# Substitutions in an antibody Fv against an Oceanospirillales cation transporter

The target is a cation transporter from Oceanospirillales: MNRLEISALEAMTHIDKVTVHSLERMIYQVTLQLDGTTVMLTDAQGKPARFNHTDQIRELLHNARIEKAVMLLPTTFDEMIGRPALTEKTNCEILLGWK

The starting Fv, numbered sequentially along each chain: VH: QVQLVQSGAEVKKPGSSVKVSCKASGGSFNYLLISWVRQAPGQGLEYLGWIDTRDGTTKYNEKFKGRVTITADKSTSTAYMELSSLRSEDTAVYYCARSLLLRETGYLLGFYWGQGTMVTVSS VL: DVVMTQSPLSLPVTLGQPASISCRSSQSLLHSNGDNLLYWFQQRPGQSPRRLIYKGSNRDSGVPDRFSGSGSGTDFTLKISRVEAEDVGVYYCMQFLNYTFTFGQGTKLEIK

Predicted structure:
């Protein structure tokens, strides 16, 4: 996967898609789609950047026009009432409305 | 939104040099690939070279070996292209353009041009 | 060096009719990731160029859907489904293989 350091975001004017990946409670990573290319946002060391609140991500992207923003959340089947305990994780996509 | 504004038209004599500026405004100058392209009257586009403002890395068209120098000044958010030993054939509009280069794959993200700078070389 | 060859170099077209511009590369522009490193630019009279198509077939923001790019590897085509008066200008293909730009010669589109 292509990587983009957070500091390069200041040069961005247009983003096709922002995907906020919820890994755990209050742990987020971000991918961007730019000119049909998906990039992972990284720190200065090239590791995936971690955020603990979506407002941090919104502020980083305030200078760019965003066509679509979504959050991907893991869900589990065992959260359903009255069902056998199953740990099937599925991704749930939520529109963030950051236009 | 980063925009590129170039320096004004110049008239030069053969054998002299010209230095064209390209100022990035309305955003960050970091992580830009600033490319230089010229167009002689009635002719097509010809690449001169680029600079990556992240670390100052340059690449030049070998046709211009030794005559072209591209630099950048982060403190003023300005890139420069200098062409030396001018000839009448160097009469052209000189453009700067910006992209973001993903070095590992060679992908260019975005491609936006300055307004151009006319350089006339005449005796 | 990668040589880019456009045809035709001059393209007179009747308003409302389609136009087709060919670009051929001396080397494959297909990246190992499946993307073509081929771009199309439009230059209207007296203006700076602007990007129309990136990666061979994708329209840039604000480009009308009457413009389309196609092709892969060494052979690429820019099509305009119905030419309008504002489409007059010169069209260039460009490659960015190995961190170096090469432009085609340009195709001048004119209204008959």

All structures and outcomes here are computed predictions, and none has been checked by experiment.

## Heavy-chain loops at target E5–A8 and L34

The first variant combines heavy-chain Y31H and L109D. Y31, in CDR-H1, hydrogen-bonds to target E5 and lies against E5, S7 and A8, while L109, in CDR-H3, rests on target L34. The variant is a far poorer predicted binder than the starting design, which remains the baseline. No reliable bound arrangement emerges, and the effects of the two substitutions cannot be separated.

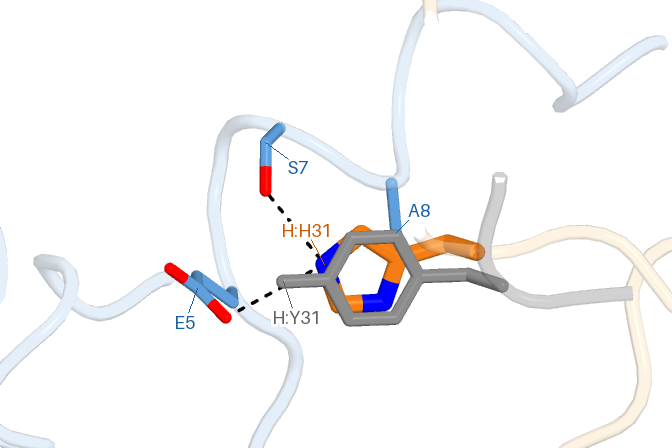
Heavy-chain Y31H beside target E5, S7 and A8, with the old side chain gray, the new one orange and target residues blue. Throughout, dashed lines are the polar contacts of just the one model drawn; the text follows the consensus of the predictions, so the two can differ.

Heavy-chain L109H changes only the leucine that touches target L34. This also gives a far poorer predicted binder and is dropped. The complex is again too uncertain to read contacts from, but a polar imidazole is probably a bad replacement in a nonpolar contact between leucines.

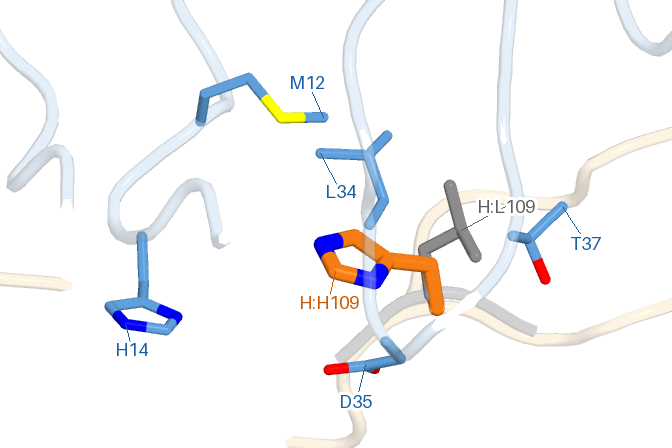
Heavy-chain L109H with target M12, H14, L34, D35 and T37.

## The light-chain framework and CDR-H1

Light-chain Y54I replaces a framework tyrosine that leans on target D35. The result is a comparable predicted binder, so the baseline stays. Isoleucine touches the same aspartate, suggesting that this contact needs neither the ring nor its hydroxyl.

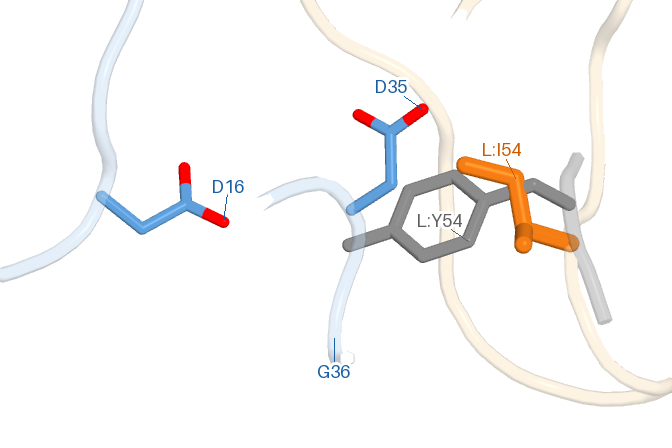
Light-chain Y54I near target D16, D35 and G36.

In CDR-H1, heavy-chain S28H enlarges a serine that sits against target E10. It is neither a better nor a poorer predicted binder and is not kept. Histidine maintains the contact, and heavy-chain L102 now reaches target V39. Position 28 seems to have room to spare.

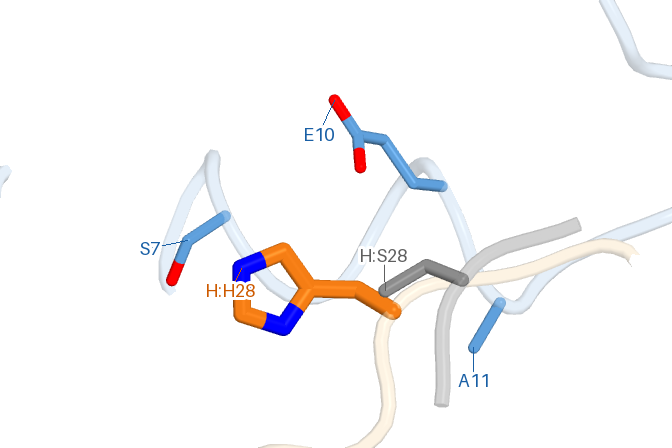
Heavy-chain S28H beside target S7, E10 and A11.

Heavy-chain S28G and Y31A trim both the serine at target E10 and the tyrosine spanning target E5, S7 and A8. The variant is about as good a predicted binder as the baseline, which stands. G28 forms a hydrogen bond between its backbone and that of target E10, while A31 touches only target A8. The tyrosine's contacts look dispensable, although the new backbone bond could be offsetting their loss.

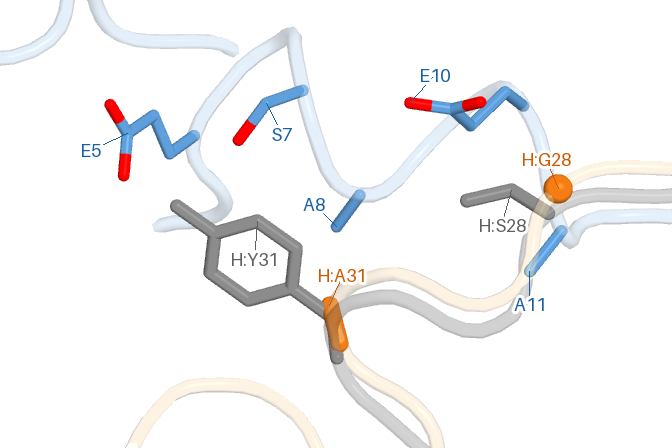
Heavy-chain Y31A and S28G with target E5, S7, A8, E10 and A11.

## Contacts along target N2–M12 and L34–T37

Heavy-chain L100Y and T105S both fall in CDR-H3, where L100 touches target M12 and T105 hydrogen-bonds to target N2. Together they make a better predicted binder, which becomes the baseline. Y100 covers target L4 and A8 as well as M12, S105 keeps the bond to N2, and heavy-chain L102 meets target V39. A broad ring spanning a nonpolar patch is a plausible reason, but neither substitution is tested alone.

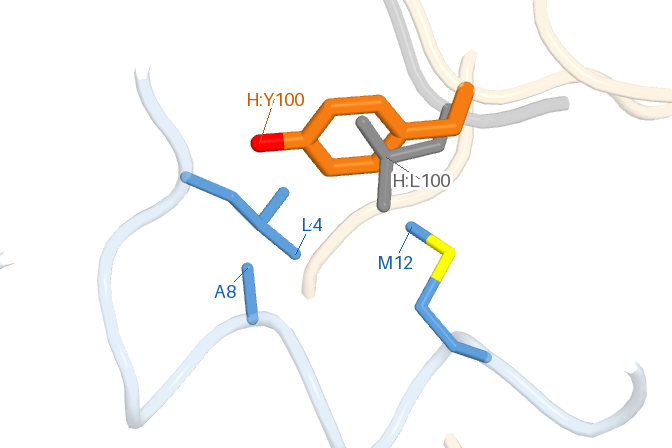
Heavy-chain L100Y against target L4, A8 and M12.

The next variant pairs heavy-chain N30S, at an asparagine hydrogen-bonded to target E10, with light-chain Y54M, at the tyrosine on target D35. As a predicted binder it is roughly level with the baseline, and neither substitution is kept. S30 has no stable partner, M54 still touches the aspartate, and heavy-chain E104 gains contact with target N2 and R3, including a bond to the R3 backbone. These changes may cancel, or each may matter little.

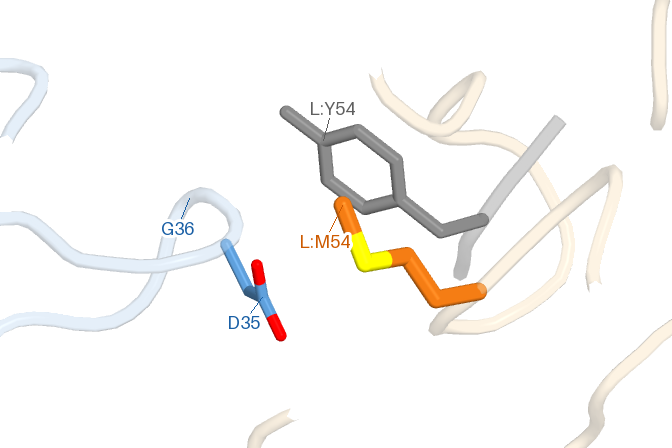
Light-chain Y54M beside target D35 and G36.

Light-chain Y54P and K55E alter the tyrosine on target D35 and the adjacent CDR-L2 lysine, which hydrogen-bonds to target T37. A poorer predicted binder results, and it is set aside. The Fv shifts on the target: P54 has no lasting contact and E55 only grazes target G36. Heavy-chain R98 and Y107 gain bonds to the backbones of target A11 and D35, respectively, and heavy-chain L109 reaches target M12. A negative charge near D35 may be repelled, or proline may distort the light-chain backbone.

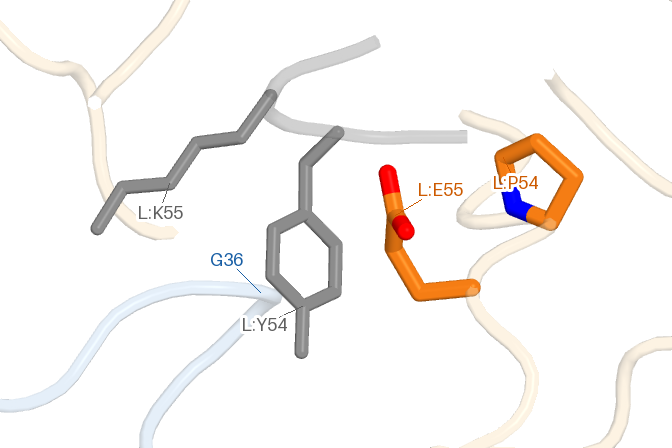
Light-chain K55E and Y54P near target G36, with the old binder laid onto the new pose.

Heavy-chain Y31M and L109K replace the tyrosine that now bonds to target S7 and lies over S7 and A8, and the leucine on target L34. This is a far poorer predicted binder, so the baseline holds. The Fv cannot be placed on the target with confidence. Every variant with a polar or charged residue at heavy-chain 109 has behaved this way, which points to the lysine without clearing the methionine.

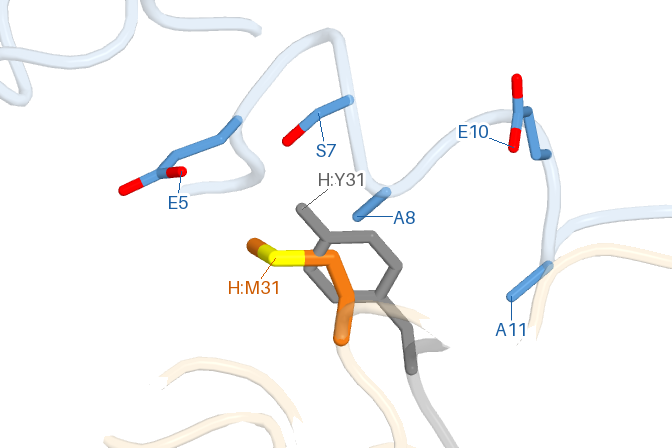
Heavy-chain Y31M with target E5, S7, A8, E10 and A11.

## CDR-H3 between target M12–H14 and D35

Heavy-chain G110Q adds a side chain to a glycine whose only contact is a hydrogen bond from its backbone to target D35. The variant is a better predicted binder and takes over as the baseline. Q110 keeps that bond, lies against target M12 and H14, and hydrogen-bonds to the T13 side chain and the backbones of T13 and H14. Elsewhere, heavy-chain V2 meets target T13, and heavy-chain S28 and R98 bond to the backbones of target E10 and A11, respectively. Glutamine seems long enough to bridge two target loops, with an amide that can both donate and accept hydrogen bonds.

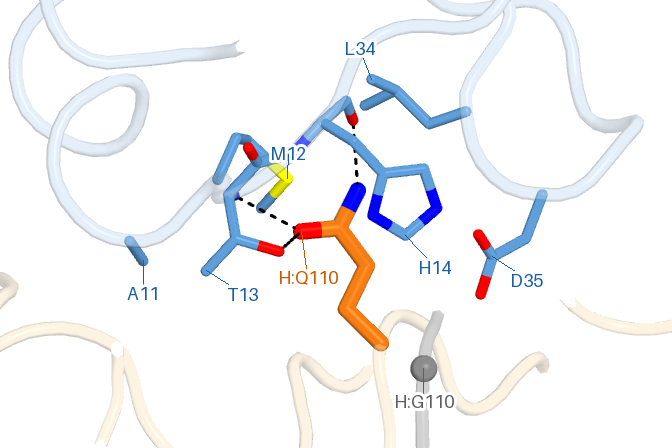
Heavy-chain G110Q among target A11, M12, T13, H14, L34 and D35.

Heavy-chain S105D and Q110V change the serine bonded to target N2 and the glutamine linking target M12–H14 to D35. The pair yields a far poorer predicted binder and is discarded. D105 still bonds to target N2, but V110 touches only target M12. Among other rearrangements, heavy-chain S28 loses target E10 and heavy-chain Y31 loses its bond to target S7. Valine's lack of a polar group is a likely cause, though the added charge at 105 may contribute.

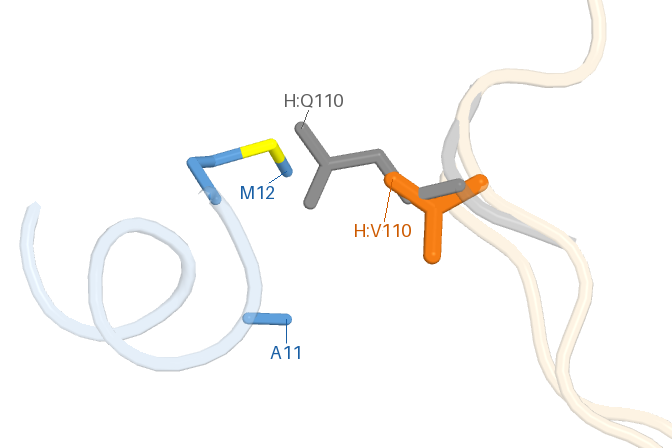
Heavy-chain Q110V near target A11 and M12, with the old binder laid onto the new pose.

With heavy-chain Y100L and Q110N, the ring over target L4, A8 and M12 reverts to leucine, and the side chain reaching target T13 and H14 shortens by one carbon. The variant is a far poorer predicted binder than the baseline, which is retained. L100 touches only target M12, N110 keeps only its backbone bond to target D35, and heavy-chain Y112 no longer rests on target T13. Both replacements appear too short, and their shares of the loss are unknown.

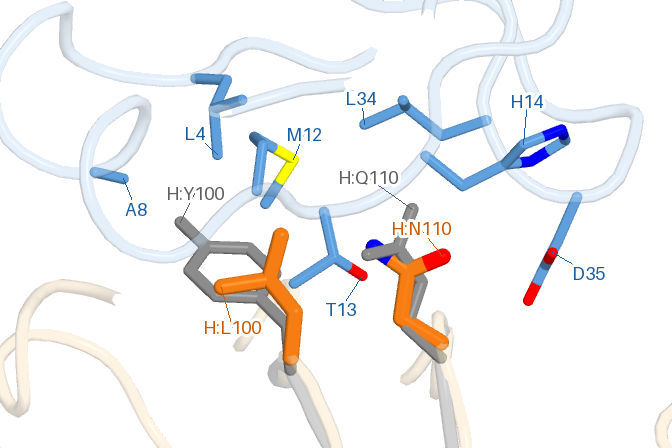
Heavy-chain Q110N and Y100L with target L4, A8, M12, T13, H14 and D35.

Heavy-chain S105T restores threonine opposite target N2, while heavy-chain Q110S puts a small hydroxyl where glutamine engages target M12–H14 and D35. Again the outcome is a far poorer predicted binder, and it is not adopted. T105 holds the bond to N2, but S110 retains just the backbone bond to D35. Heavy-chain Y112 and L102 also lose target T13 and T37, respectively. Polarity without reach seems insufficient at position 110.

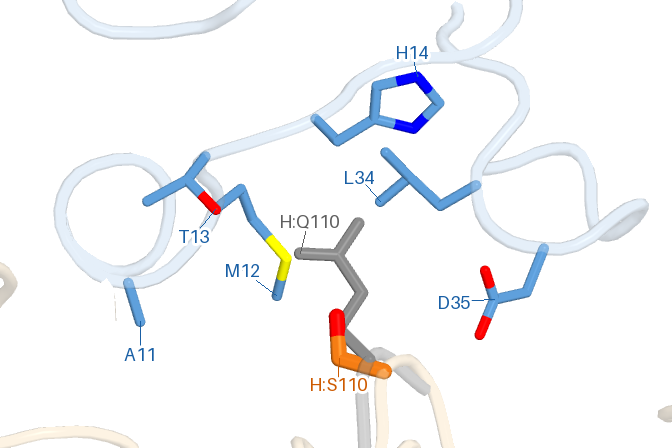
Heavy-chain Q110S beside target A11, M12, T13, H14, L34 and D35.

Heavy-chain L101A, at a leucine with no consistent target contact, comes with heavy-chain Q110P, at the bridging glutamine. They produce a far poorer predicted binder, leaving the baseline unchanged. No dependable complex is obtained. Proline lacks both the side-chain amide and a backbone NH and may bend CDR-H3, while L101 could be supporting the loop's shape.

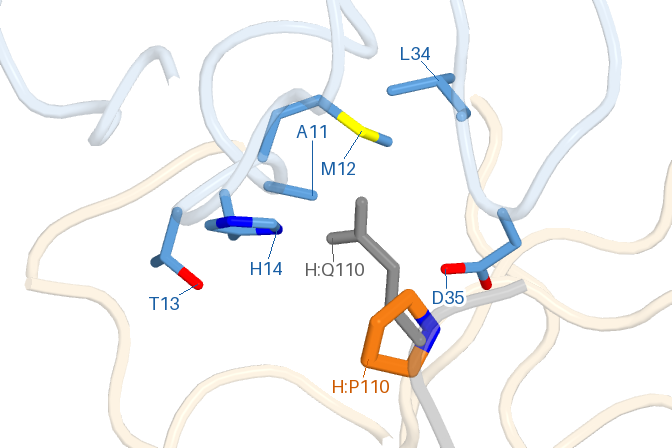
Heavy-chain Q110P with target A11, M12, T13, H14, L34 and D35.

## Around target N2, E10 and D35–V39, and CDR-L3

Heavy-chain Y100L and L102M replace the tyrosine over target L4, A8 and M12 and the leucine against target N2, T37 and V39. This variant is a far poorer predicted binder and is dropped. L100 keeps only M12, and M102 only N2. Although unchanged, heavy-chain Q110 loses its contact with target M12 and its bond to the T13 side chain, and heavy-chain Y112 no longer lies against T13. The ring at 100 may help position the rest of the loop, though the methionine could share the blame.

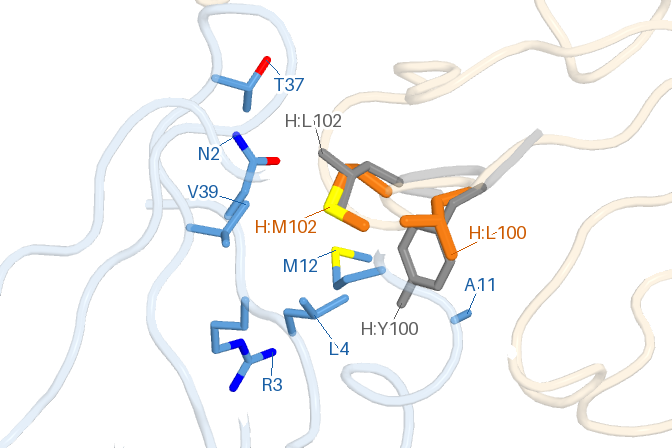
Heavy-chain L102M and Y100L with target N2, L4, M12, T37 and V39.

Heavy-chain S28T and L102I introduce beta-branched side chains. S28 touches target E10 and A11 and shares a backbone bond with E10, and L102 touches target N2, T37 and V39. The result is an essentially equivalent predicted binder, so the baseline stays. T28 still touches both partners and bonds to the E10 side chain, while I102 keeps only N2. Since M102 lost the same contacts, Y100L looks the likelier cause of the previous variant's decline.

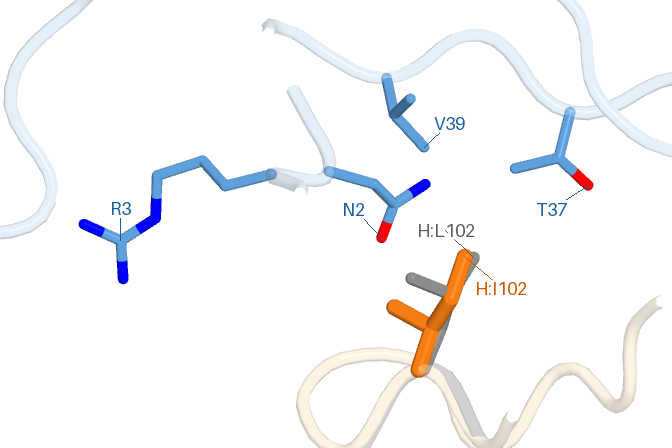
Heavy-chain L102I near target N2, R3, T37 and V39.

Light-chain N98G removes a CDR-L3 side chain that has no regular contact with the target. It is a similar predicted binder to the baseline and is not carried forward. Glycine makes no stable contact either, as expected away from the interface, and heavy-chain L102 slips off target T37 at no evident cost.

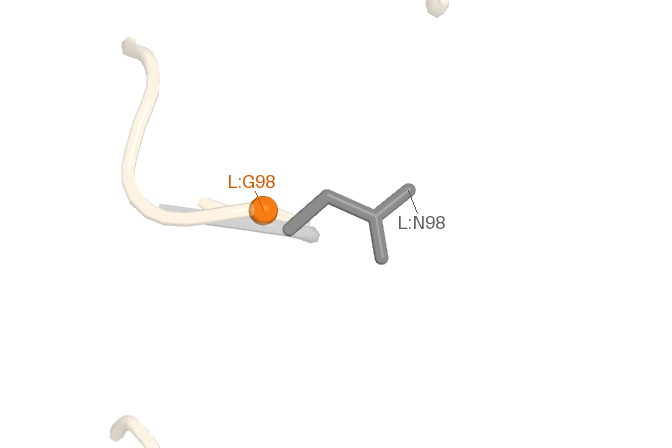
Light-chain N98G, with no target residue close enough to be drawn.

Heavy-chain Y107L and light-chain Y54I replace tyrosines resting on target T37 and D35, respectively. The combination is a better predicted binder and becomes the baseline. Each new residue keeps the old partner, while heavy-chain E104 gains a bond to the backbone of target R3 and heavy-chain Q110 adds one to target D35. Smaller side chains may let CDR-H3 settle more closely, but the contacts at the substituted sites do not explain the gain. Y54I alone was neutral on the starting design, which suggests that Y107L or the pairing matters.

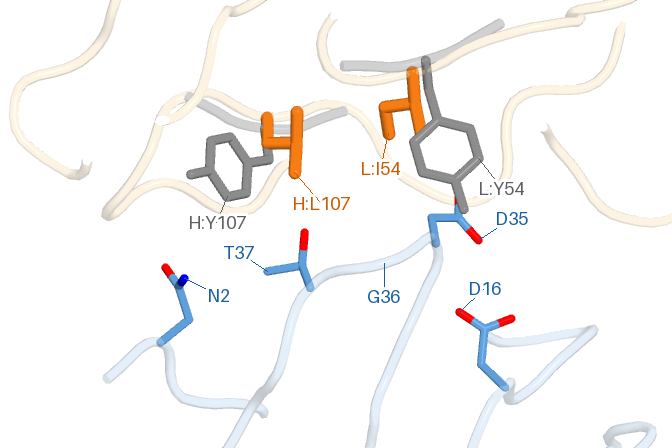
Light-chain Y54I and heavy-chain Y107L with target N2, D16, D35, G36 and T37.

## The whole interface

This baseline is the best design overall and a far better predicted binder than the start. It carries heavy-chain L100Y, T105S, Y107L and G110Q, and light-chain Y54I.

Its sequence: VH: QVQLVQSGAEVKKPGSSVKVSCKASGGSFNYLLISWVRQAPGQGLEYLGWIDTRDGTTKYNEKFKGRVTITADKSTSTAYMELSSLRSEDTAVYYCARSYLLRESGLLLQFYWGQGTMVTVSS VL: DVVMTQSPLSLPVTLGQPASISCRSSQSLLHSNGDNLLYWFQQRPGQSPRRLIIKGSNRDSGVPDRFSGSGSGTDFTLKISRVEAEDVGVYYCMQFLNYTFTFGQGTKLEIK

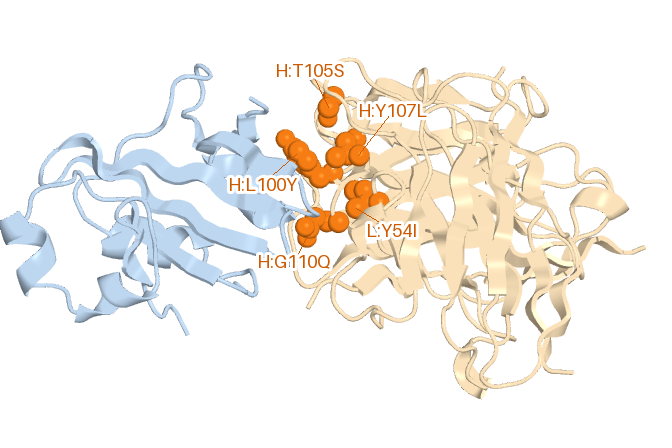
The final complex, with the target pale blue, the binder pale orange and side chains that differ from the start as orange spheres.

The predictions favor an interface led by heavy-chain CDR-H3. Single substitutions give the clearest support to two positions: a nonpolar leucine at 109 against target L34, and glutamine at 110, long and polar enough to join target M12–H14 to D35. Paired substitutions also suggest a broad aromatic side chain at heavy-chain 100, over target L4, A8 and M12, and aliphatic residues at heavy-chain 107 and light-chain 54.

Around target D35, the favored design keeps positive charge. Light-chain R51, never varied, forms a salt bridge with it, and light-chain K55 bonds to target G36 and T37. Heavy-chain 28, 30, 31 and 102 and light-chain 98 appear more tolerant.

The predictions argue against polar or charged residues at heavy-chain 109, short side chains or proline at heavy-chain 110, a return to leucine at heavy-chain 100, and the combination of proline and glutamate at light-chain 54 and 55.